Engineer: The target is a DUF402 domain-containing protein from Bacillota: MNDFKSQRTVKKFTQKLIAPPDKVFPLLCPTMEYKWIQPWKCQMIFSQSGYAENNCVFKTNFPQDIEPETWIVSQYEQNKTIQFIRFNSSLVIRHNIFLIDNGNSTTDAIIEQTITGLNEKGNKYVEGYTDEAYFEEASILEKVLNYYLKTGEMLKIM

The starting minibinder is: MKKEFTKDEREFVEEVINRLLKFLSKKSRKKMKKKLKKAKKSGSNDDLLDVLFKVFELVKKETDTYFTFFYLYIAFL

Backbone model:
């Protein structure tokens, strides 16, 4: 009986990282993101370790988000893959990261986000999150991560 | 007075600014490029950050474009 028609966008990017998967993977987990990119803040809801792990749940509330998000780690294979489901009342996002060991101390990190609107507010976000905007963001994150992998230092602007 | 940026940090902020400029109107882009050049000449970190924040605000004002990770990275400032 509902006339709502959901909109969906899929964002893909492959980051070329200058380290093997066992050095990369910890940095892609939410807690390690504090070490190479700031600001990261989350409210851990459930985790046996206190860090990212399979089936852990945490919440984020960043100013640029259209609404706060709840995250669950829905797939976790150390050094190979991590998947999140992120959601709020307006959006559901399946967020995949797969690591390919290139065999030369570099890693391809294949990132895919499937973003589905649950209401008109979510659809507006989906329509406004362009591939060009995502490309610029993902490229900058790649640069910041490689800087940390190379130097052990975070690029700070504070 | 804030701690001075390293060379790499200054270059990073400049790069973020330049990537965001393409989302602005032609008029705003020209204006912000001029301010960026002035901030680079002065060497002031505060001037450079002021340009970054103004470009960010103009992108929000002038477009329906959403950014997620840029704002996450910058919002700590």
């Amino acid at each position: 009986m509902n006339d709502f028609k959901s909109q969906r966008t899929v964002k893909k990017f492959t980051q070329k990282l200058i380290a093997p998967p066992d050095k990369v993977f910890p940095l892609l987990c939410p807690t390690m993101e504090y070490k190479w990119i700031q600001p990261w803040k989350c409210q851990m809801i459930f985790s046996q370790s206190g860090y990212a792990e399979n089936n852990c749940v945490f919440k984020t509330n960043f100013p640029q988000d259209i609404e706060p998000e709840t995250w669950i780690v829905s797939q976790y294979e150390q050094n190979k893959t991590i998947q999140f489901i992120r959601f709020n009342s307006s959006l559901v996002i399946r967020h995949n990261i797969f690591l390919i060991d290139n065999g030369n101390s570099t890693t391809d990190a294949i990132i895919e986000q499937t973003i589905t609107g649950l209401n008109e507010k979510g659809n507006k976000y989906v329509e406004g999150y362009t591939d060009e905007a995502y490309f610029e963001e993902a490229s900058i994150l790649e640069k910041v991560l490689n800087y940390y992998l190379k130097t052990g230092e975070m690029l700070k602007i504070m | 007075m804030k701690k001075e940026f390293t060379k790499d940090e200054r270059e990073f902020v400049e790069e973020v600014i330049n990537r965001l400029l393409k989302f602005l109107s032609k008029k705003s882009r020209k204006k912000m490029k001029k301010k960026l050049k002035k901030a680079k000449k002065s060497g002031s970190n505060d001037d450079l950050l002021d340009v970054l924040f103004k470009v960010f605000e103009l992108v929000k004002k002038e477009t329906d474009t959403y950014f997620t990770f840029f704002y996450l990275y910058i919002a700590f400032l």

Where do they meet?

Analyst: The binder's first and fourth helices lie against a target helix bearing Glu136, Glu137, Ile140 and Lys143, and reach target loops around Pro39, Gln64 and Ile157. Every structure and outcome here comes from prediction, with nothing measured.

Engineer: Take lysine in place of binder Tyr66, which lies against target Ile66, Tyr125, Gly128 and Tyr129, and tryptophan in place of Phe76, which covers target Gln38 through Trp40. Is predicted binding diminished?

Analyst: No, it is about the same, so the starting design remains the current lead. Lys66 keeps the backbone hydrogen bond to target Gly128, suggesting the ring is dispensable. Trp76 rests on target Pro39 and Met158.

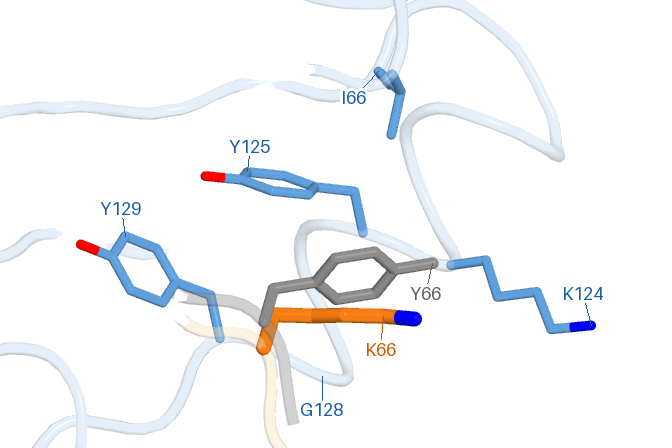
Lysine in place of Tyr66 near target Tyr125, Gly128 and Tyr129, with the old side chain gray, the new orange and target residues blue. In every panel, a dashed line is a polar contact in that particular model; some don't hold up in repeat predictions, and the text doesn't count them.

Engineer: Do leucine in place of Lys2, glutamate in place of Arg19, histidine in place of Phe69 and lysine in place of Phe70 make the modelled binder stickier? Lys2 and Phe69 graze the target, Arg19 salt-bridges its Glu136, and Phe70 contacts its Glu136 and Glu137.

Analyst: No, far less sticky, with no reliable predicted complex. Glu19 might repel target Glu136, though any of the substitutions could contribute.

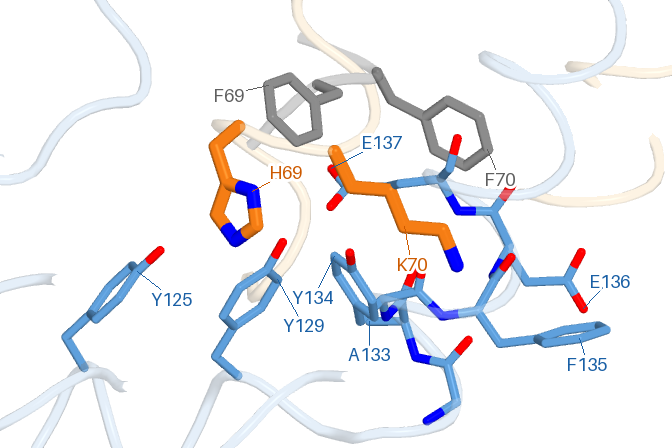
Histidine in place of Phe69 and lysine in place of Phe70, overlaid on the earlier pose near target Glu136 and Glu137.

Engineer: What is the net effect of valine in place of both Phe23 and Ala75? Phe23 covers target Glu132, Ala133 and Glu136; Ala75 has no consistent partner.

Analyst: A large predicted loss, and the binder's placement becomes uncertain. Valine may be too short to cover that helix surface.

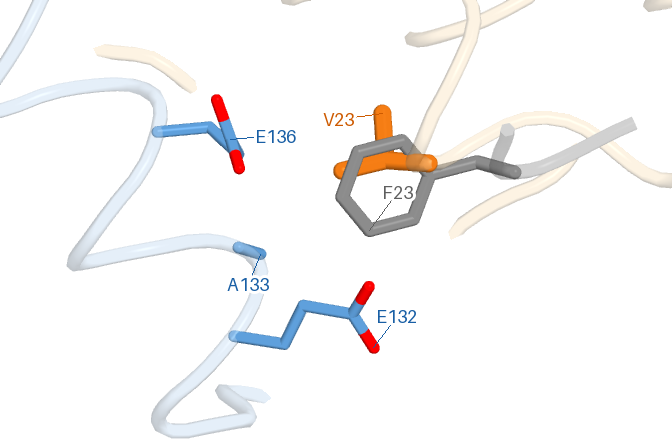
Valine in place of Phe23 near target Glu132, Ala133 and Glu136.

Engineer: Are aspartate in place of Glu15 and arginine in place of Leu72 worth it? Glu15 pairs with target Lys143, and Leu72 touches target Phe62 and Gln64.

Analyst: Probably; a gain is predicted, and this becomes the current lead. Asp15 keeps the salt bridge. Arg72 lies against target Pro39 and Phe62 and pairs with Asp65, which may outweigh the like charge of nearby Arg86.

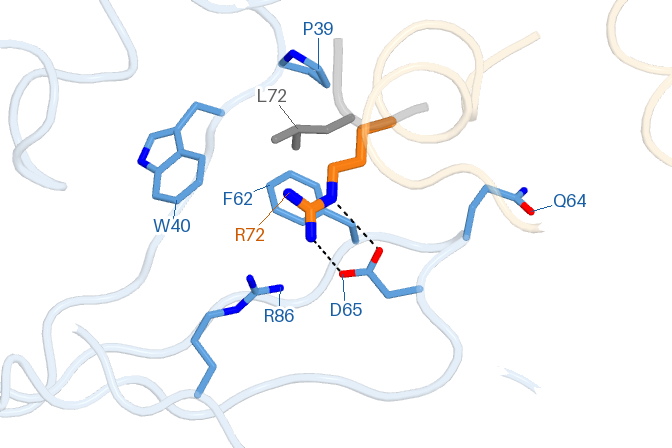
Arginine in place of Leu72 near target Pro39, Phe62, Asp65 and Arg86.

Engineer: Should I expect tyrosine in place of Phe23, on the target helix, and serine in place of Thr65, which skims target Gly128, to leave binding intact?

Analyst: Expect a change, much for the worse. Tyr23 hydrogen-bonds to target Glu136 but leaves Ala133, and binder Thr68 loses a hydrogen bond to target Glu137. The hydroxyl may shift the ring, although Ser65 could also matter.

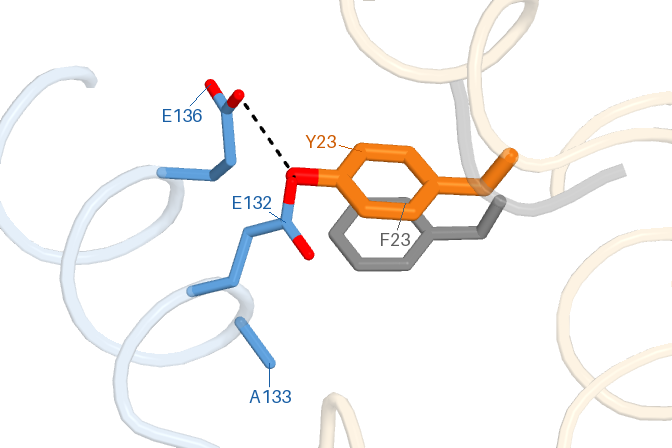
Tyrosine in place of Phe23 near target Glu132, Ala133 and Glu136.

Engineer: Are tyrosines in place of Lys60 and Phe70 harmful or helpful? Lys60 brushes target Gln64; Phe70 contacts target Glu136 and Ile140, its backbone bonding to Glu137.

Analyst: Harmful, in the prediction. Neither tyrosine holds a steady contact, and binder Tyr66 loses its bond to target Gly128. Position 70 may not accommodate a polar tip.

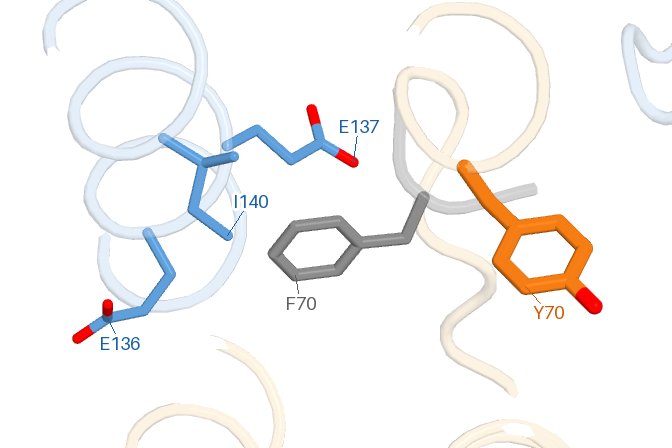
Tyrosine in place of Phe70 near target Glu136, Glu137 and Ile140.

Engineer: Is predicted binding diminished with lysine in place of Arg19 and tyrosine in place of Arg72? Those arginines pair with target Glu136 and Asp65, respectively.

Analyst: Yes, greatly. Lys19 keeps its salt bridge, while Tyr72 only grazes target Gln64. Losing the Asp65 pairing and the nearby packing is the likelier cause.

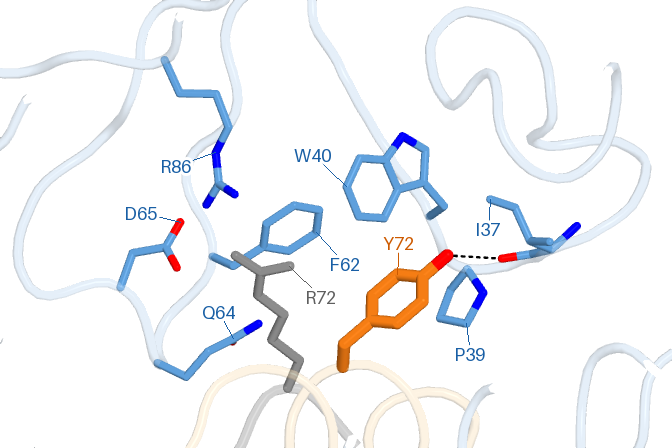
Tyrosine in place of Arg72 near target Phe62, Gln64 and Asp65.

Engineer: Do valine in place of Glu9 and methionine in place of Phe12 make it stickier? Glu9 skims target Leu155 and Lys156; Phe12 sits among target Ile140, Val144, Leu155 and Ile157.

Analyst: No, it is predicted to be far less sticky, with no dependable placement. Flexible methionine may fill that hydrophobic patch less well than a ring, though Val9 is also a suspect.

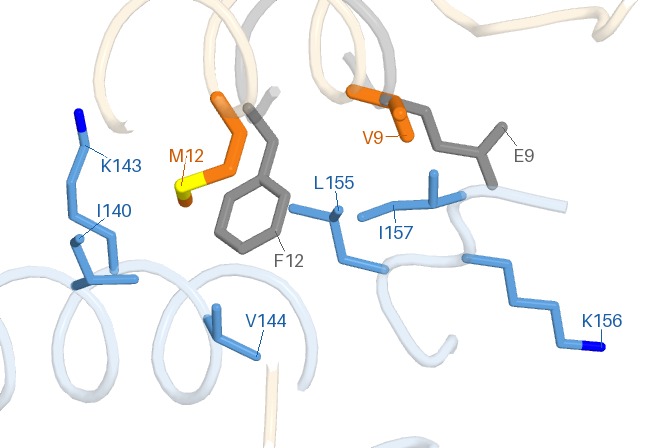
Methionine in place of Phe12 and valine in place of Glu9 near target Ile140, Leu155 and Ile157.

Engineer: What is the net effect of histidines in place of Tyr71, which touches target Gln64, and Tyr73, which touches target Gln38 and Ile157?

Analyst: Essentially none is predicted, so the current lead stays. His71 keeps its contact, and His73 hydrogen-bonds to the target's Pro39 backbone. Smaller rings seem adequate here.

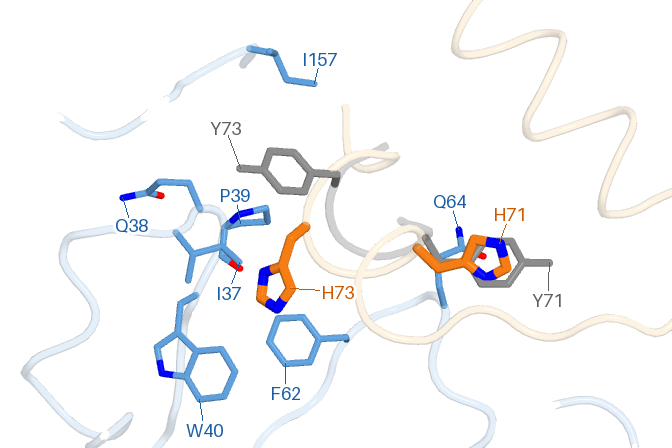
Histidines in place of Tyr71 and Tyr73 near target Gln38, Pro39 and Gln64.

Engineer: I'm thinking about histidine in place of Arg19 with tyrosine in place of Arg72, the partners of target Glu136 and Asp65. Worth it?

Analyst: Probably not; predicted binding falls sharply, and no convincing complex emerges. Histidine is short and mostly uncharged, so both salt bridges are probably forfeited.

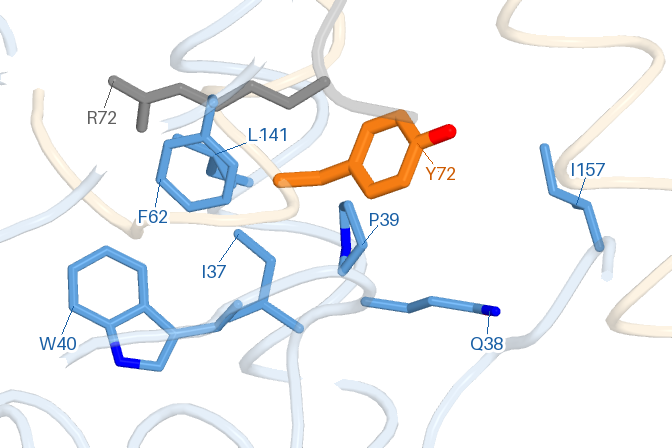
Tyrosine in place of Arg72, overlaid on the earlier pose near target Pro39 and Phe62.

Engineer: Consider asparagine in place of Asp8, leucine in place of Lys22, tyrosine in place of Phe67 and leucine in place of Tyr71. The originals meet target Tyr147, Glu136, Ala133 with Glu137, and Gln64, respectively. Should I expect binding to stay intact?

Analyst: Expect it to be much worse, with the binder's position unresolved. Leu22 cannot form the salt bridge to target Glu136, but the causes can't be separated.

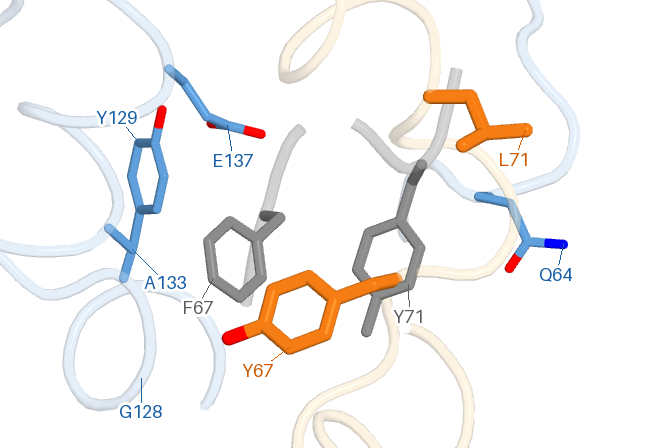
Tyrosine in place of Phe67 and leucine in place of Tyr71, overlaid on the earlier pose near target Gln64, Ala133 and Glu137.

Engineer: Is glutamine in place of Glu9, beside target Lys156, harmful or helpful when combined with histidine in place of Tyr73, against target Gln38 and Ile157?

Analyst: Neither; the prediction is roughly neutral. Gln9 bonds to the target's Lys156 backbone and His73 meets its Ile37 and Trp40, perhaps offset by binder Thr68 losing contacts.

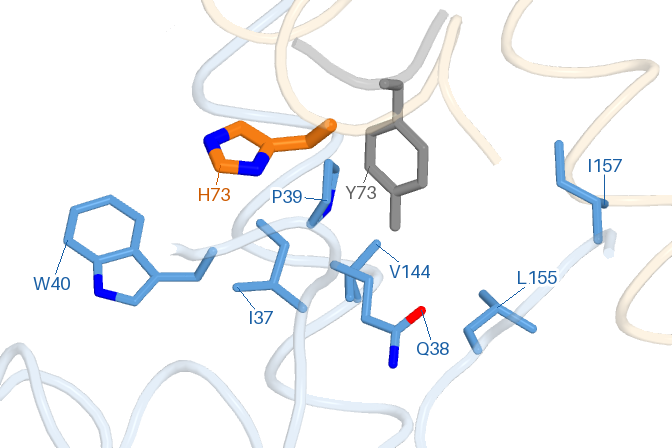
Histidine in place of Tyr73 near target Ile37, Trp40 and Ile157.

Engineer: Is predicted binding diminished with glycine in place of Glu9, near target Lys156, and isoleucine in place of Tyr66, against target Tyr125 through Tyr129?

Analyst: No, it is greatly enhanced, giving a new current lead. Binder Ile66 keeps the backbone bond to target Gly128. Binder Thr6 now bonds to the target's Lys156 backbone, and Phe5 reaches its Met158. Glycine may let the target's tail approach more closely, though neither substitution appears alone.

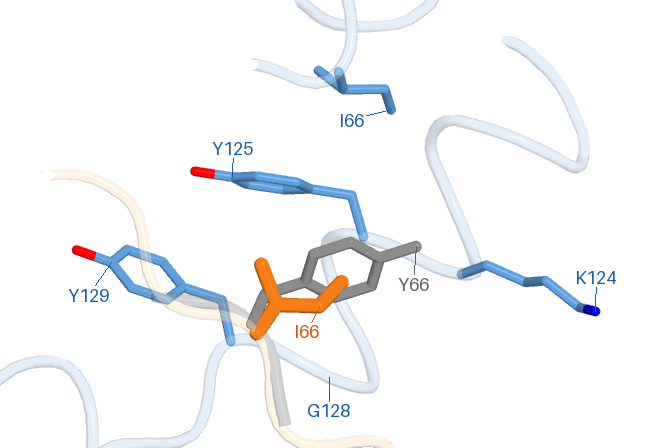
Isoleucine in place of Tyr66 near target Tyr125, Gly128 and Tyr129.

Engineer: Do leucine in place of Phe23 and arginine in place of Phe70 make it stickier? Both rings lie on the target helix around Glu136.

Analyst: No, much less sticky in the model, and the binder shifts. Leu23 loses target Glu136, and Arg70 merely brushes target Gln64. Despite the acidic neighbours, these positions seem to need nonpolar packing more than positive charge.

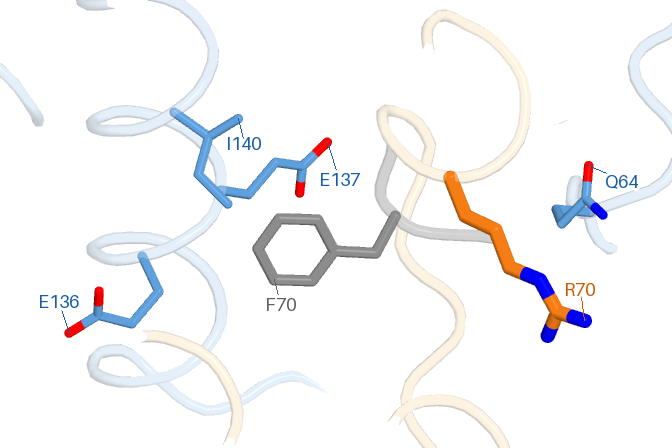
Arginine in place of Phe70 near target Gln64, Glu137 and Ile140.

Engineer: What is the net effect of alanine in place of Phe69, which contacts target Glu137 and Leu141, and asparagine in place of Tyr73, which contacts target Pro39 and Ile157?

Analyst: A large predicted loss. Ala69 keeps the same partners and its backbone bond, but Asn73 hardly reaches the target. Removing both rings probably leaves the interface underfilled.

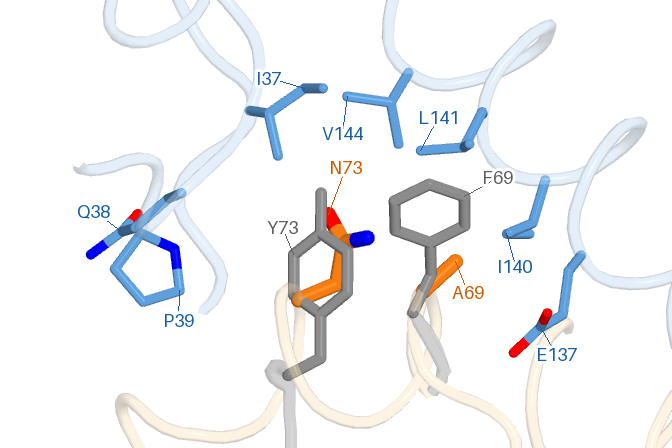
Asparagine in place of Tyr73 and alanine in place of Phe69 near target Pro39, Glu137 and Leu141.

Engineer: Is it worth pairing asparagine in place of that same Tyr73 with arginine in place of Lys3, which touches target Met158?

Analyst: Probably not; binding is predicted to fall. Arg3 keeps its contact. Asn73 bonds to the target's Gln38 and Pro39 backbone, yet that may not replace a ring's bulk.

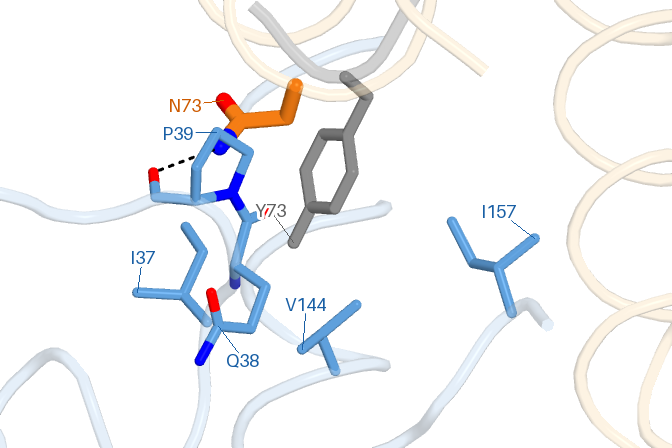
Asparagine in place of Tyr73 near target Gln38, Pro39 and Ile157.

Engineer: Should I expect arginine in place of Asp8 and alanine in place of Val16 to change binding? Asp8 hydrogen-bonds to target Tyr147, and Val16 grazes target Ile140.

Analyst: Yes, for the worse in the prediction. Arg8 lies against target Tyr147 and Leu155 without the hydrogen bond, a plausible cause. Ala16 still grazes target Ile140.

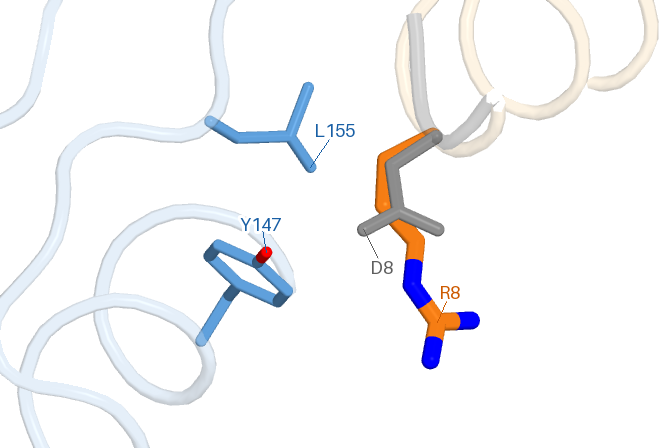
Arginine in place of Asp8 near target Tyr147 and Leu155.

Engineer: Take leucine in place of Phe5, isoleucine in place of Phe70, aspartate in place of Ala75 and leucine in place of Phe76. The originals touch the target's Ile157 and Met158, Glu136 through Ile140, Gln64, and Gln38 and Pro39, respectively. Harmful or helpful?

Analyst: Predicted to be helpful, so this becomes the current lead. Ile70 keeps the backbone bond to target Glu137 and packing on Ile140. Binder Asp75 and Lys60 hydrogen-bond to target Gln64, Leu76 adds target Ile157, and Leu5 loses most of its contact. The new bonds may help, but the credit belongs to the set.

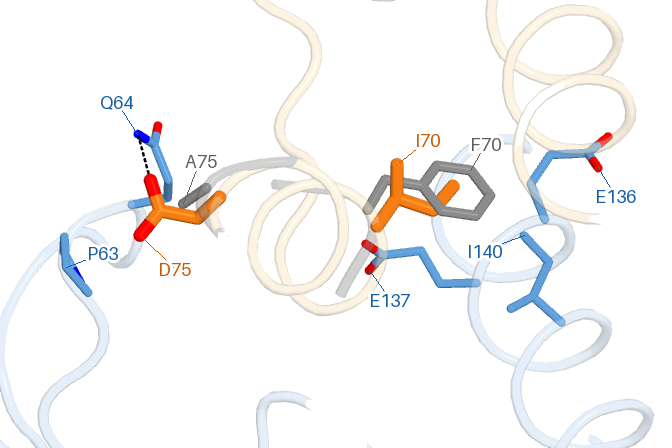
Isoleucine in place of Phe70 and aspartate in place of Ala75 near target Gln64, Glu137 and Ile140.

Engineer: Is predicted binding diminished with tyrosine in place of Lys3, against target Met158, and aspartate in place of Tyr71, against target Gln64?

Analyst: Yes, diminished. Both keep their partners, but binder Lys60 loses its bond to target Gln64, and Arg19 its bond to the target's Glu136 backbone. The contacts don't show which substitution is responsible.

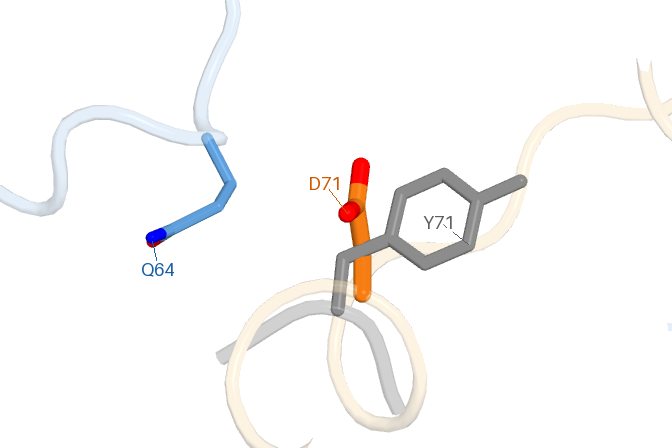
Aspartate in place of Tyr71 near target Gln64.

Engineer: Which design comes out best?

Analyst: The one carrying Leu5, Gly9, Asp15, Ile66, Ile70, Arg72, Asp75 and Leu76, with a confidently modelled interface and far better predicted binding than the start: MKKELTKDGREFVEDVINRLLKFLSKKSRKKMKKKLKKAKKSGSNDDLLDVLFKVFELVKKETDTIFTFIYRYIDLL

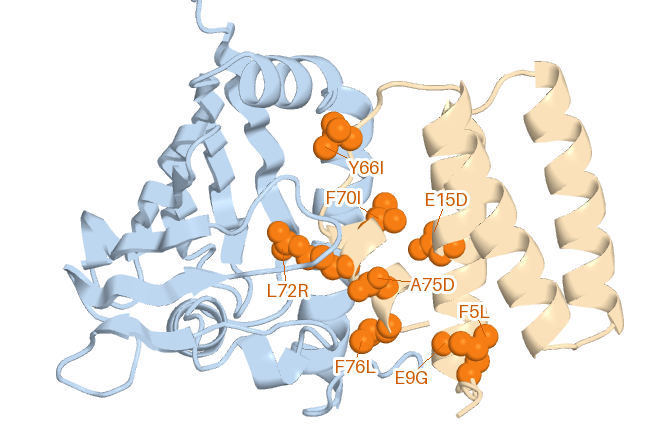
The final complex, with the target pale blue, the binder pale orange and side chains that differ from the start as orange spheres.

Engineer: What does this target want from a binder?

Analyst: The predictions favor a nonpolar core: binder Phe12 on target Ile140, Leu155 and Ile157, Phe23 over target Ala133, Phe69 against target Leu141, and isoleucine or phenylalanine at 70. Binder positions 66, 69 and 70 also supply backbone hydrogen bonds, and 71 and 73 suit a ring, tyrosine or histidine.

Around that core, they favor binder Arg19 and Lys22 facing target Glu136, an acid at 15 facing Lys143, Arg72 facing Asp65, and aspartates at 8 and 75 bonding to Tyr147 and Gln64. Gly9 with Ile66 brings the largest predicted gain.

They argue against replacing Phe23 or either arginine, putting polar or charged groups at 70, or using asparagine at 73. Every variant combines substitutions, so these preferences for single positions remain inferences.